Our target was a carrier domain-containing protein from Mycobacteriaceae, possibly just one domain of it.

Target sequence: MSAIRSETPVAADTSEYQELVEWLTMKVAEYVNVPPDTIGIDTALADCGIDSVSGLALCADLRYEKGFDVETTIVWDYPTIDAIAEYLVAGGEAQ

Starting minibinder, 64 residues: SAEAKVRLLIENLARDLRKKKSKKEIERYGRKFKSVFGGEMKELGVLEEFLREVDKVVEAFLNQ

The predicted pose of the binder on its target:
């Protein structure tokens, strides 16, 4: 069985992490209407232009496009693309 | 608790409004915020409180 999701150490599965970073970068750029290459993965999402309404849209897209059932507060709890991607690679466990 | 969720949403609204650039944007965002989050607040039984608190914050920003 592939261990891509289970038992994988946090941040050790760079292909899943990188795929999520790329997906998140494209989504954030879409929500704030800027080119994706202007989005910093360590920049606070609020400083990228994300607000609570676009954060809810991200939550919905995470649920329906990627299968992650995240709280609507995800953009404040994990305030950068890097932080969200790390959280999701860990299977959504907060530790 | 439902009251804690209202309080958190209102704090987030204030944070969002600080980044809006005009009174027109502030008013529009307040309406959108009520529309987007109102369904959940109704399910939690706190819709009236939520709507009042949104109006208070929006009014505070519009007054300056």
């Amino acid at each position: 069985m592939s261990a891509i999701r289970s038992e994988t150490p946090v941040a050790a599965d760079t292909s899943e992490y990188q795929e999520l970073v790329e997906w998140l970068t494209m989504k954030v750029a879409e929500y704030v209407n800027v080119p994706p290459d202007t989005i910093g993965i360590d920049t606070a999402l609020a400083d990228c232009g994300i607000d609570s309404v676009s954060g809810l849209a991200l939550c919905a897209d995470l649920r329906y496009e990627k299968g992650f059932d995240v709280e609507t507060t995800i953009v404040w709890d994990y305030p950068t693309i890097d932080a969200i991607a790390e959280y999701l690679v860990a299977g959504g466990e907060a530790q | 608790s439902a009251e804690a969720k209202v309080r958190l949403l209102i704090e987030n609204l204030a944070r969002d409004l600080r980044k809006k650039k005009s009174k027109k944007e502030i008013e529009r965002y307040g309406r959108k915020f009520k529309s987007v989050f109102g369904g959940e607040m109704k399910e939690l039984g706190v819709l009236e409180e939520f709507l009042r608190e949104v109006d208070k914050v929006v009014e505070a920003f519009l007054n300056q």

The target's site combined helical residues S52, V53, L56, A57, R63 and W76 with loop residues D51, E71, T72 and T73, mixing nonpolar surface with hydroxyls and charges. Every structure and binding outcome here was computed, and none was measured. Each variant was built on, and compared with, the best design so far, which I'll call the template.

## Positions 29 and 32

Y29→N with K32→L seemed to diminish predicted affinity sharply. Both original residues, on binder helix 2, had rested against target V53, and Y29 had also touched target D51 and hydrogen-bonded to the backbone of S52 and V53. No reliable pose emerged. Losing the ring may have hurt, but the edits weren't separated.

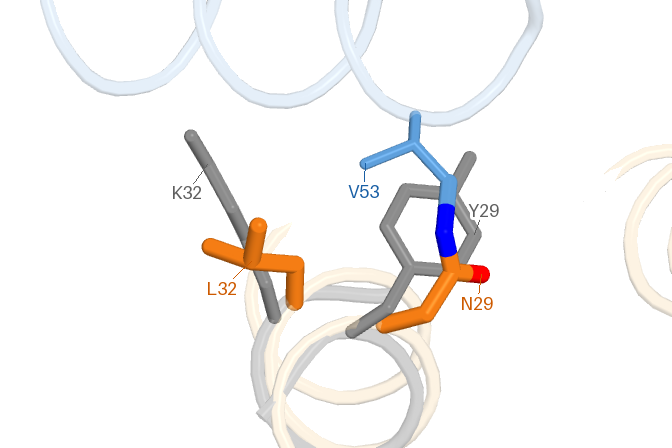
Y29→N and K32→L near target V53, with the old binder overlaid on the new pose, old side chains gray, new ones orange and target residues blue. Throughout, dashed lines are the polar contacts of just the one model drawn; the discussion ignores those that don't recur across predictions.

## Positions 20 and 33

Honestly, the K20→T, F33→Q mutant looked like a step backward in the predictions. The binder's loop residue K20 had formed a salt bridge with target D51, while F33 grazed target S52 and V53. The new placement was uncertain, and losing either the charge or the ring could have mattered.

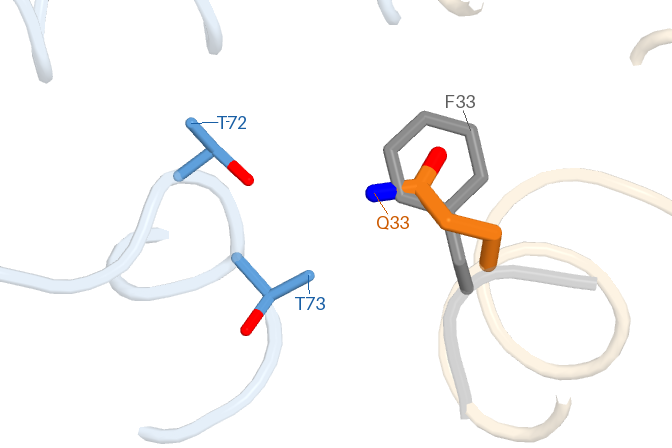
F33→Q with target T72 and T73, the old binder overlaid on the new pose.

## Positions 15 and 37

R15→M with F37→N was predicted to be detrimental to binding. Binder R15 had leaned on target W76, and binder F37 on target S52 and L56. Polar asparagine probably made a poor partner for leucine, though there was no dependable pose to check.

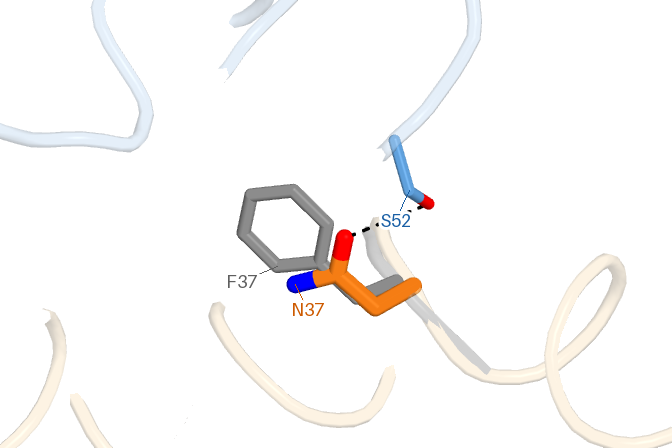
F37→N with target S52, the binders superimposed in the new pose.

## Positions 16 and 37

Next came D16→Y with F37→M, modelled as binding more weakly than the template. Binder D16 had hydrogen-bonded to the side chain and backbone of target S52, a job bulky tyrosine might struggle with. The binder's ring against target L56 also went, and the pose was unresolved.

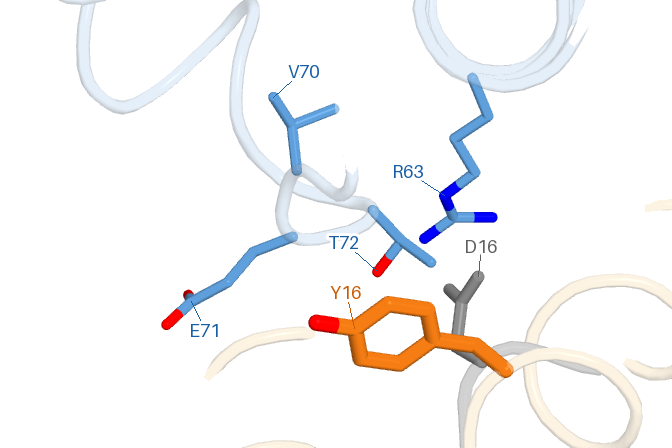
D16→Y with target R63, V70, E71 and T72, the binders superimposed in the new pose.

## Positions 36 and 37

V36→F with F37→N likely made a looser binder, by computation. These helix 2 neighbors had together covered target V53 and L56. Enlarging one and making the other polar may have spoiled that hydrophobic fit, but no trustworthy pose showed how.

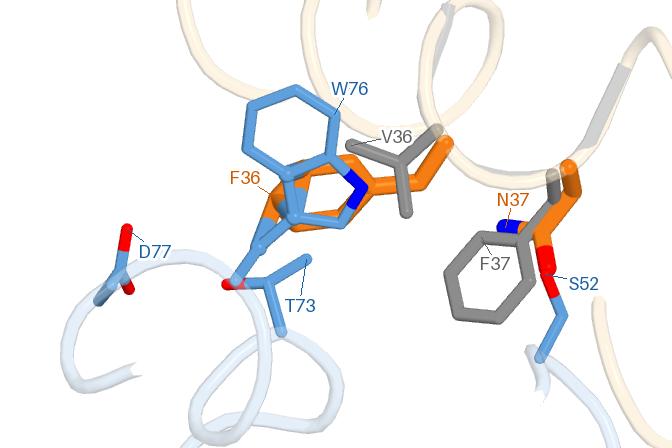
V36→F and F37→N with target S52, T73, W76 and D77, the binders superimposed in the new pose.

## Positions 12 and 13

N12→H with L13→F seemed to enhance predicted affinity. On binder helix 1, histidine lay against target W76 as asparagine had, and binder L8 joined it. Position 13 made no consistent target contact either way. Histidine's ring may have suited tryptophan, although neither edit was isolated. Both entered the template.

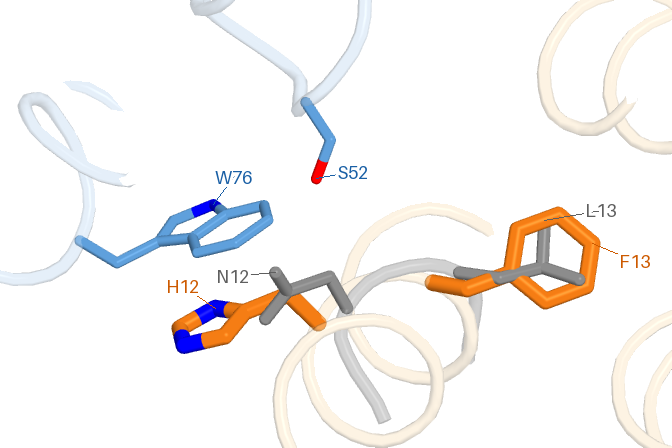
N12→H and L13→F with target S52 and W76.

## Positions 7 and 37

The R7→K, F37→I mutant looked like an improvement in the predictions, and both edits were kept. Position 7 had no lasting target contact before or after. Position 37 stayed on target L56 and exchanged S52 for T72.

Binder L9 and F33 now reached target L56, binder L8 moved from target W76 to T73, and binder D16 lost its packing against target D51 and S52. Perhaps the smaller hydrophobic side chain let the helices settle around the target's leucine.

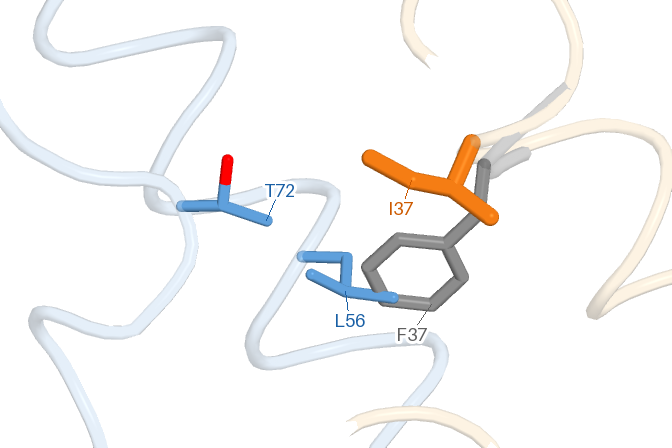
F37→I with target L56 and T72, the binders superimposed in the new pose.

## Tyrosine at 12

H12→Y was predicted to be strongly detrimental to binding. Histidine had both touched and hydrogen-bonded to target W76. Tyrosine kept the packing but lost that bond, making a backbone hydrogen bond with target S52 instead. An aromatic ring alone apparently wasn't enough.

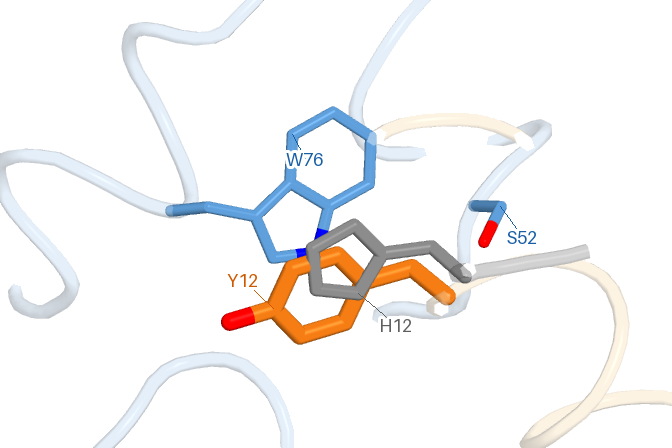
H12→Y beside target S52 and W76.

## Glutamate at 12

With H12→E, the binder was modelled as binding more weakly than the template. Glutamate held no stable contact with target W76 or anything else on the target, the pose shifted, and binder I37 left target T72. A carboxylate probably couldn't replace histidine's packing against the indole.

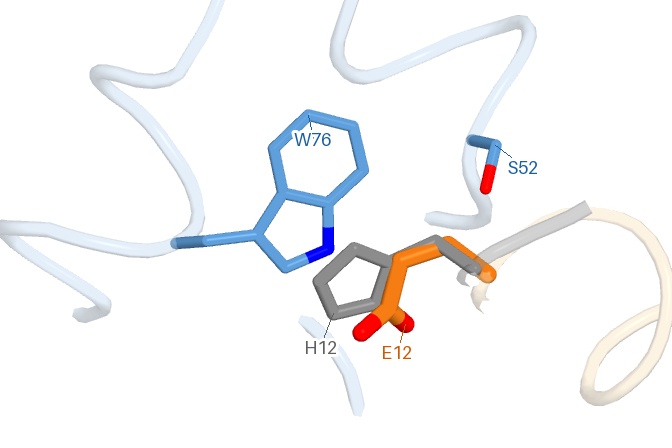
H12→E with target S52 and W76.

## Positions 5 and 40

K5→Y with E40→T made for a much looser binder in the calculations. Salt bridges from binder K5 to target E71 and binder E40 to target R63 disappeared. Tyrosine hydrogen-bonded to target T72 and touched T73, but threonine only brushed target R63 and T72. Binder L8 and L9 also lost contacts. The charge pairs probably mattered.

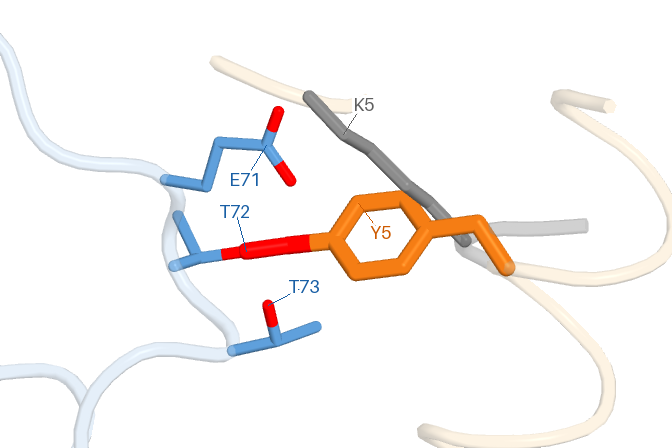
K5→Y with target E71, T72 and T73.

## Positions 13 and 32

F13→Q with K32→T seemed to diminish predicted affinity greatly, leaving no reliable pose. Binder F13 had only skimmed target S52, so any role may have been inside the binder. Binder K32 had lain against target V53, which shorter threonine might not reach.

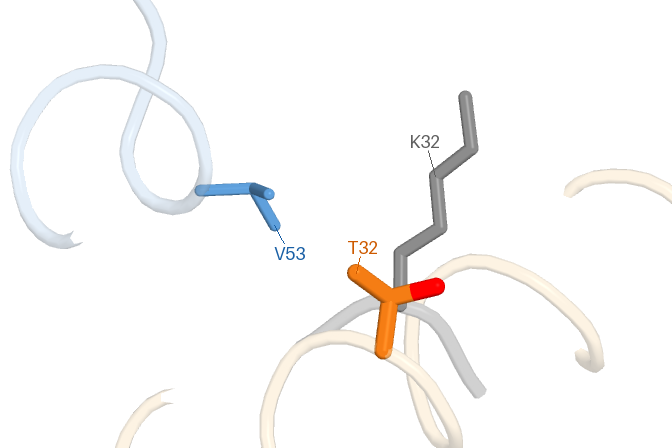
K32→T with target V53.

## Positions 12 and 41

Honestly, the H12→N, M41→W mutant looked like a step backward in modelled binding. Asparagine preserved the packing and hydrogen bond with target W76, and tryptophan reached target T72, which methionine hadn't. Despite other gains, binder V36 lost target A57, and binder I37 lost target L56 and T72. The bulky tryptophan may have displaced them.

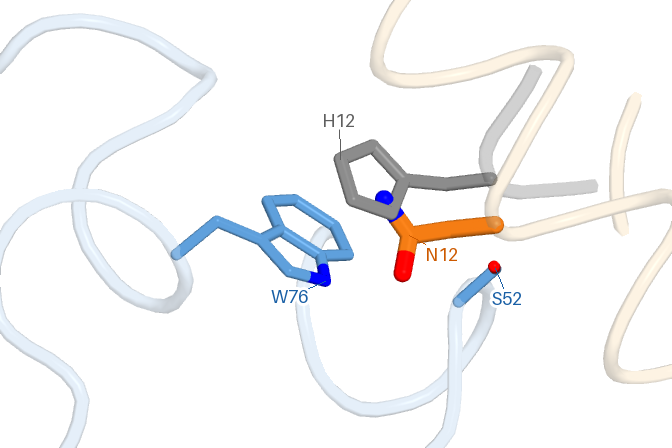
H12→N with target S52 and W76.

## Phenylalanine at 29

Y29→F was predicted to be beneficial for binding, and joined the template. The ring stayed against target D51 and V53, while the hydrogen bonds to the target backbone went with the hydroxyl. Binder D16 regained its packing on target D51. I'd infer that the ring did the useful work, and that burying the hydroxyl cost more than its bonds returned.

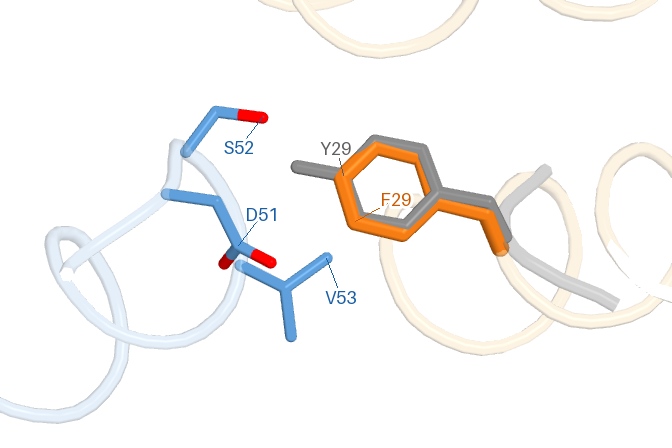
Y29→F with target D51, S52 and V53.

## Positions 33 and 40

Then came F33→L with E40→L, computed to bind far more weakly than the template. Binder F33 had spanned target S52, V53 and L56, while binder E40 paired with target R63 and hydrogen-bonded to T72. Leucine offered neither the broad ring nor the charge, a plausible explanation, though the pose was uncertain.

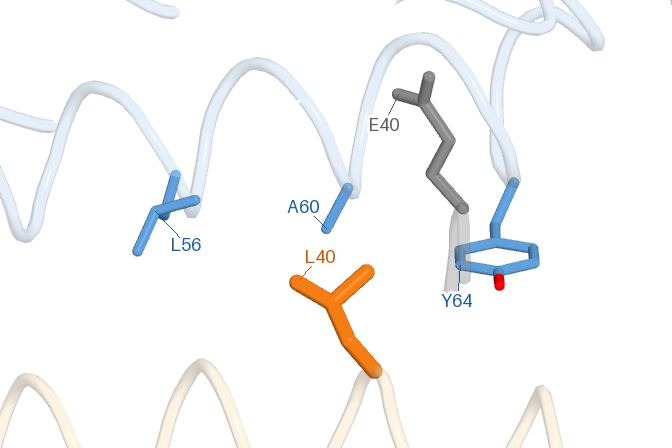
E40→L with target L56, A60 and Y64, the binders superimposed in the new pose.

## Positions 39 and 40

G39→E with E40→L likely made a far looser binder, by prediction. Position 39, previously unengaged, gained a backbone hydrogen bond with target Y64. Leucine touched target L56, C59, A60, R63 and T72 and made a backbone hydrogen bond with R63. That apparently couldn't offset losing the salt bridge, or binder K5 and I37 leaving target T72.

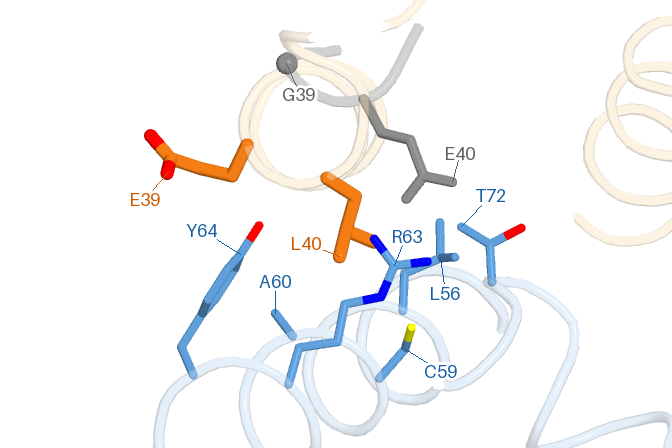
G39→E and E40→L with target L56, C59, A60, R63, Y64 and T72.

## Positions 33 and 37

F33→L with I37→F seemed to diminish computed affinity severely. Both positions had covered target L56, and in the altered pose neither did. Leucine scarcely reached target T73, and phenylalanine sat against target S52 and W76. Where the ring sat seemed to matter, beyond hydrophobicity alone.

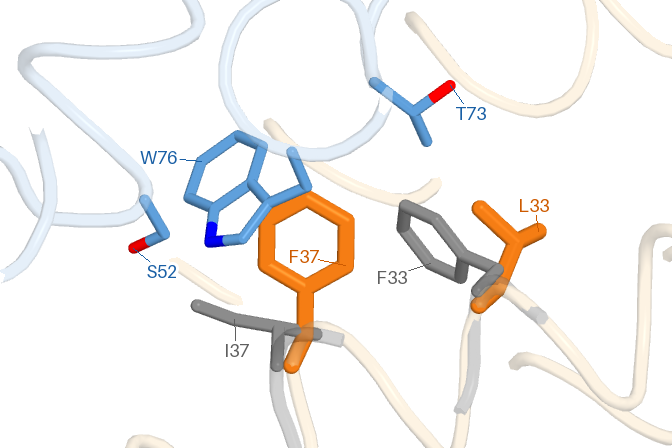
F33→L and I37→F with target S52, T73 and W76, the binders superimposed in the new pose.

## Positions 40 and 41

The E40→L, M41→E mutant looked like a setback in the predictions. Leucine met target L56, C59, A60 and R63, while position 41 remained unengaged. Binder E43 took up a salt bridge with target R63, perhaps partly replacing the lost one, but binder K5, L9 and I37 all left target T72.

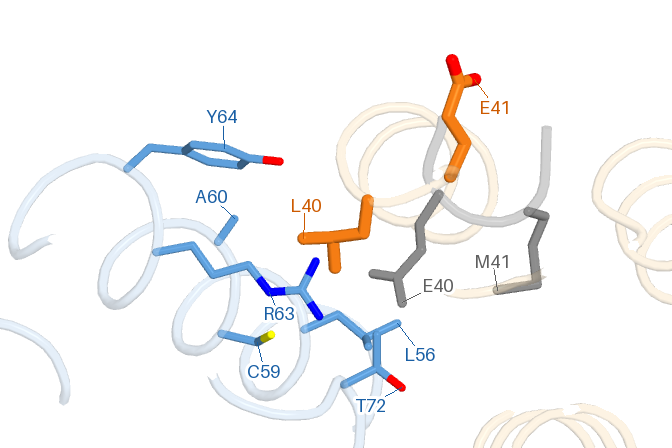
E40→L and M41→E with target L56, C59, A60, R63, Y64 and T72.

## Positions 37 and 40

I37→F with E40→L was predicted to be highly detrimental to binding. The edits enlarged the side chain facing target L56 and T72 and removed the charge facing target R63. Without a credible pose, I can't apportion the damage.

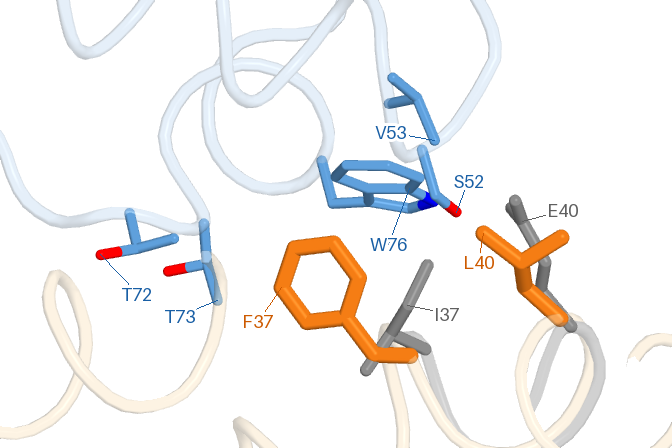
I37→F and E40→L with target S52, V53, T72, T73 and W76, the binders superimposed in the new pose.

## What this target wanted

The best design carried R7→K, N12→H, L13→F, Y29→F and F37→I. It was predicted to be far better than the start, with a confidently modelled interface.

Final sequence: SAEAKVKLLIEHFARDLRKKKSKKEIERFGRKFKSVIGGEMKELGVLEEFLREVDKVVEAFLNQ

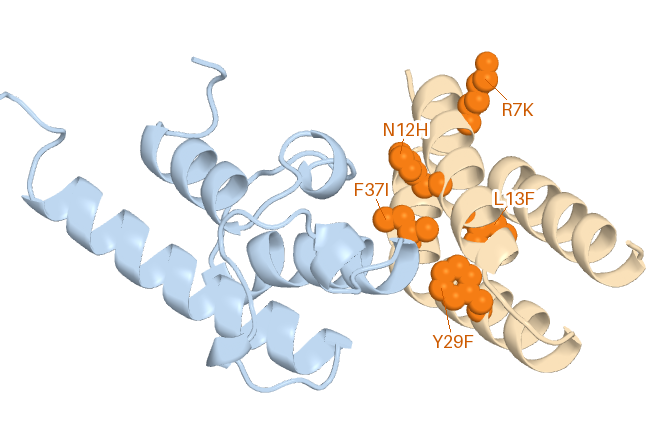
The whole final complex, with the target pale blue, the binder pale orange and side chains that differ from the start as orange spheres.

On binder helix 1, the predictions favored a positive K5 opposite target E71, leucines at 8 and 9 against target T73 and L56, histidine at 12 against target W76, and D16 hydrogen-bonding to target S52. Binder K7 and F13 arrived alongside other edits, so their own value remained unclear.

On helix 2, they favored phenylalanines at 29 and 33 and the long K32 around target V53, compact hydrophobic V36 and I37 on target L56, and a negative E40 facing target R63 and T72.

They disfavored tyrosine or glutamate at binder position 12 and, in paired edits, asparagine at 29 or 37, loss of the ring at 33, or its return at 37. Every variant that gave up binder E40 was predicted to fare worse, even when its replacement touched more of the target.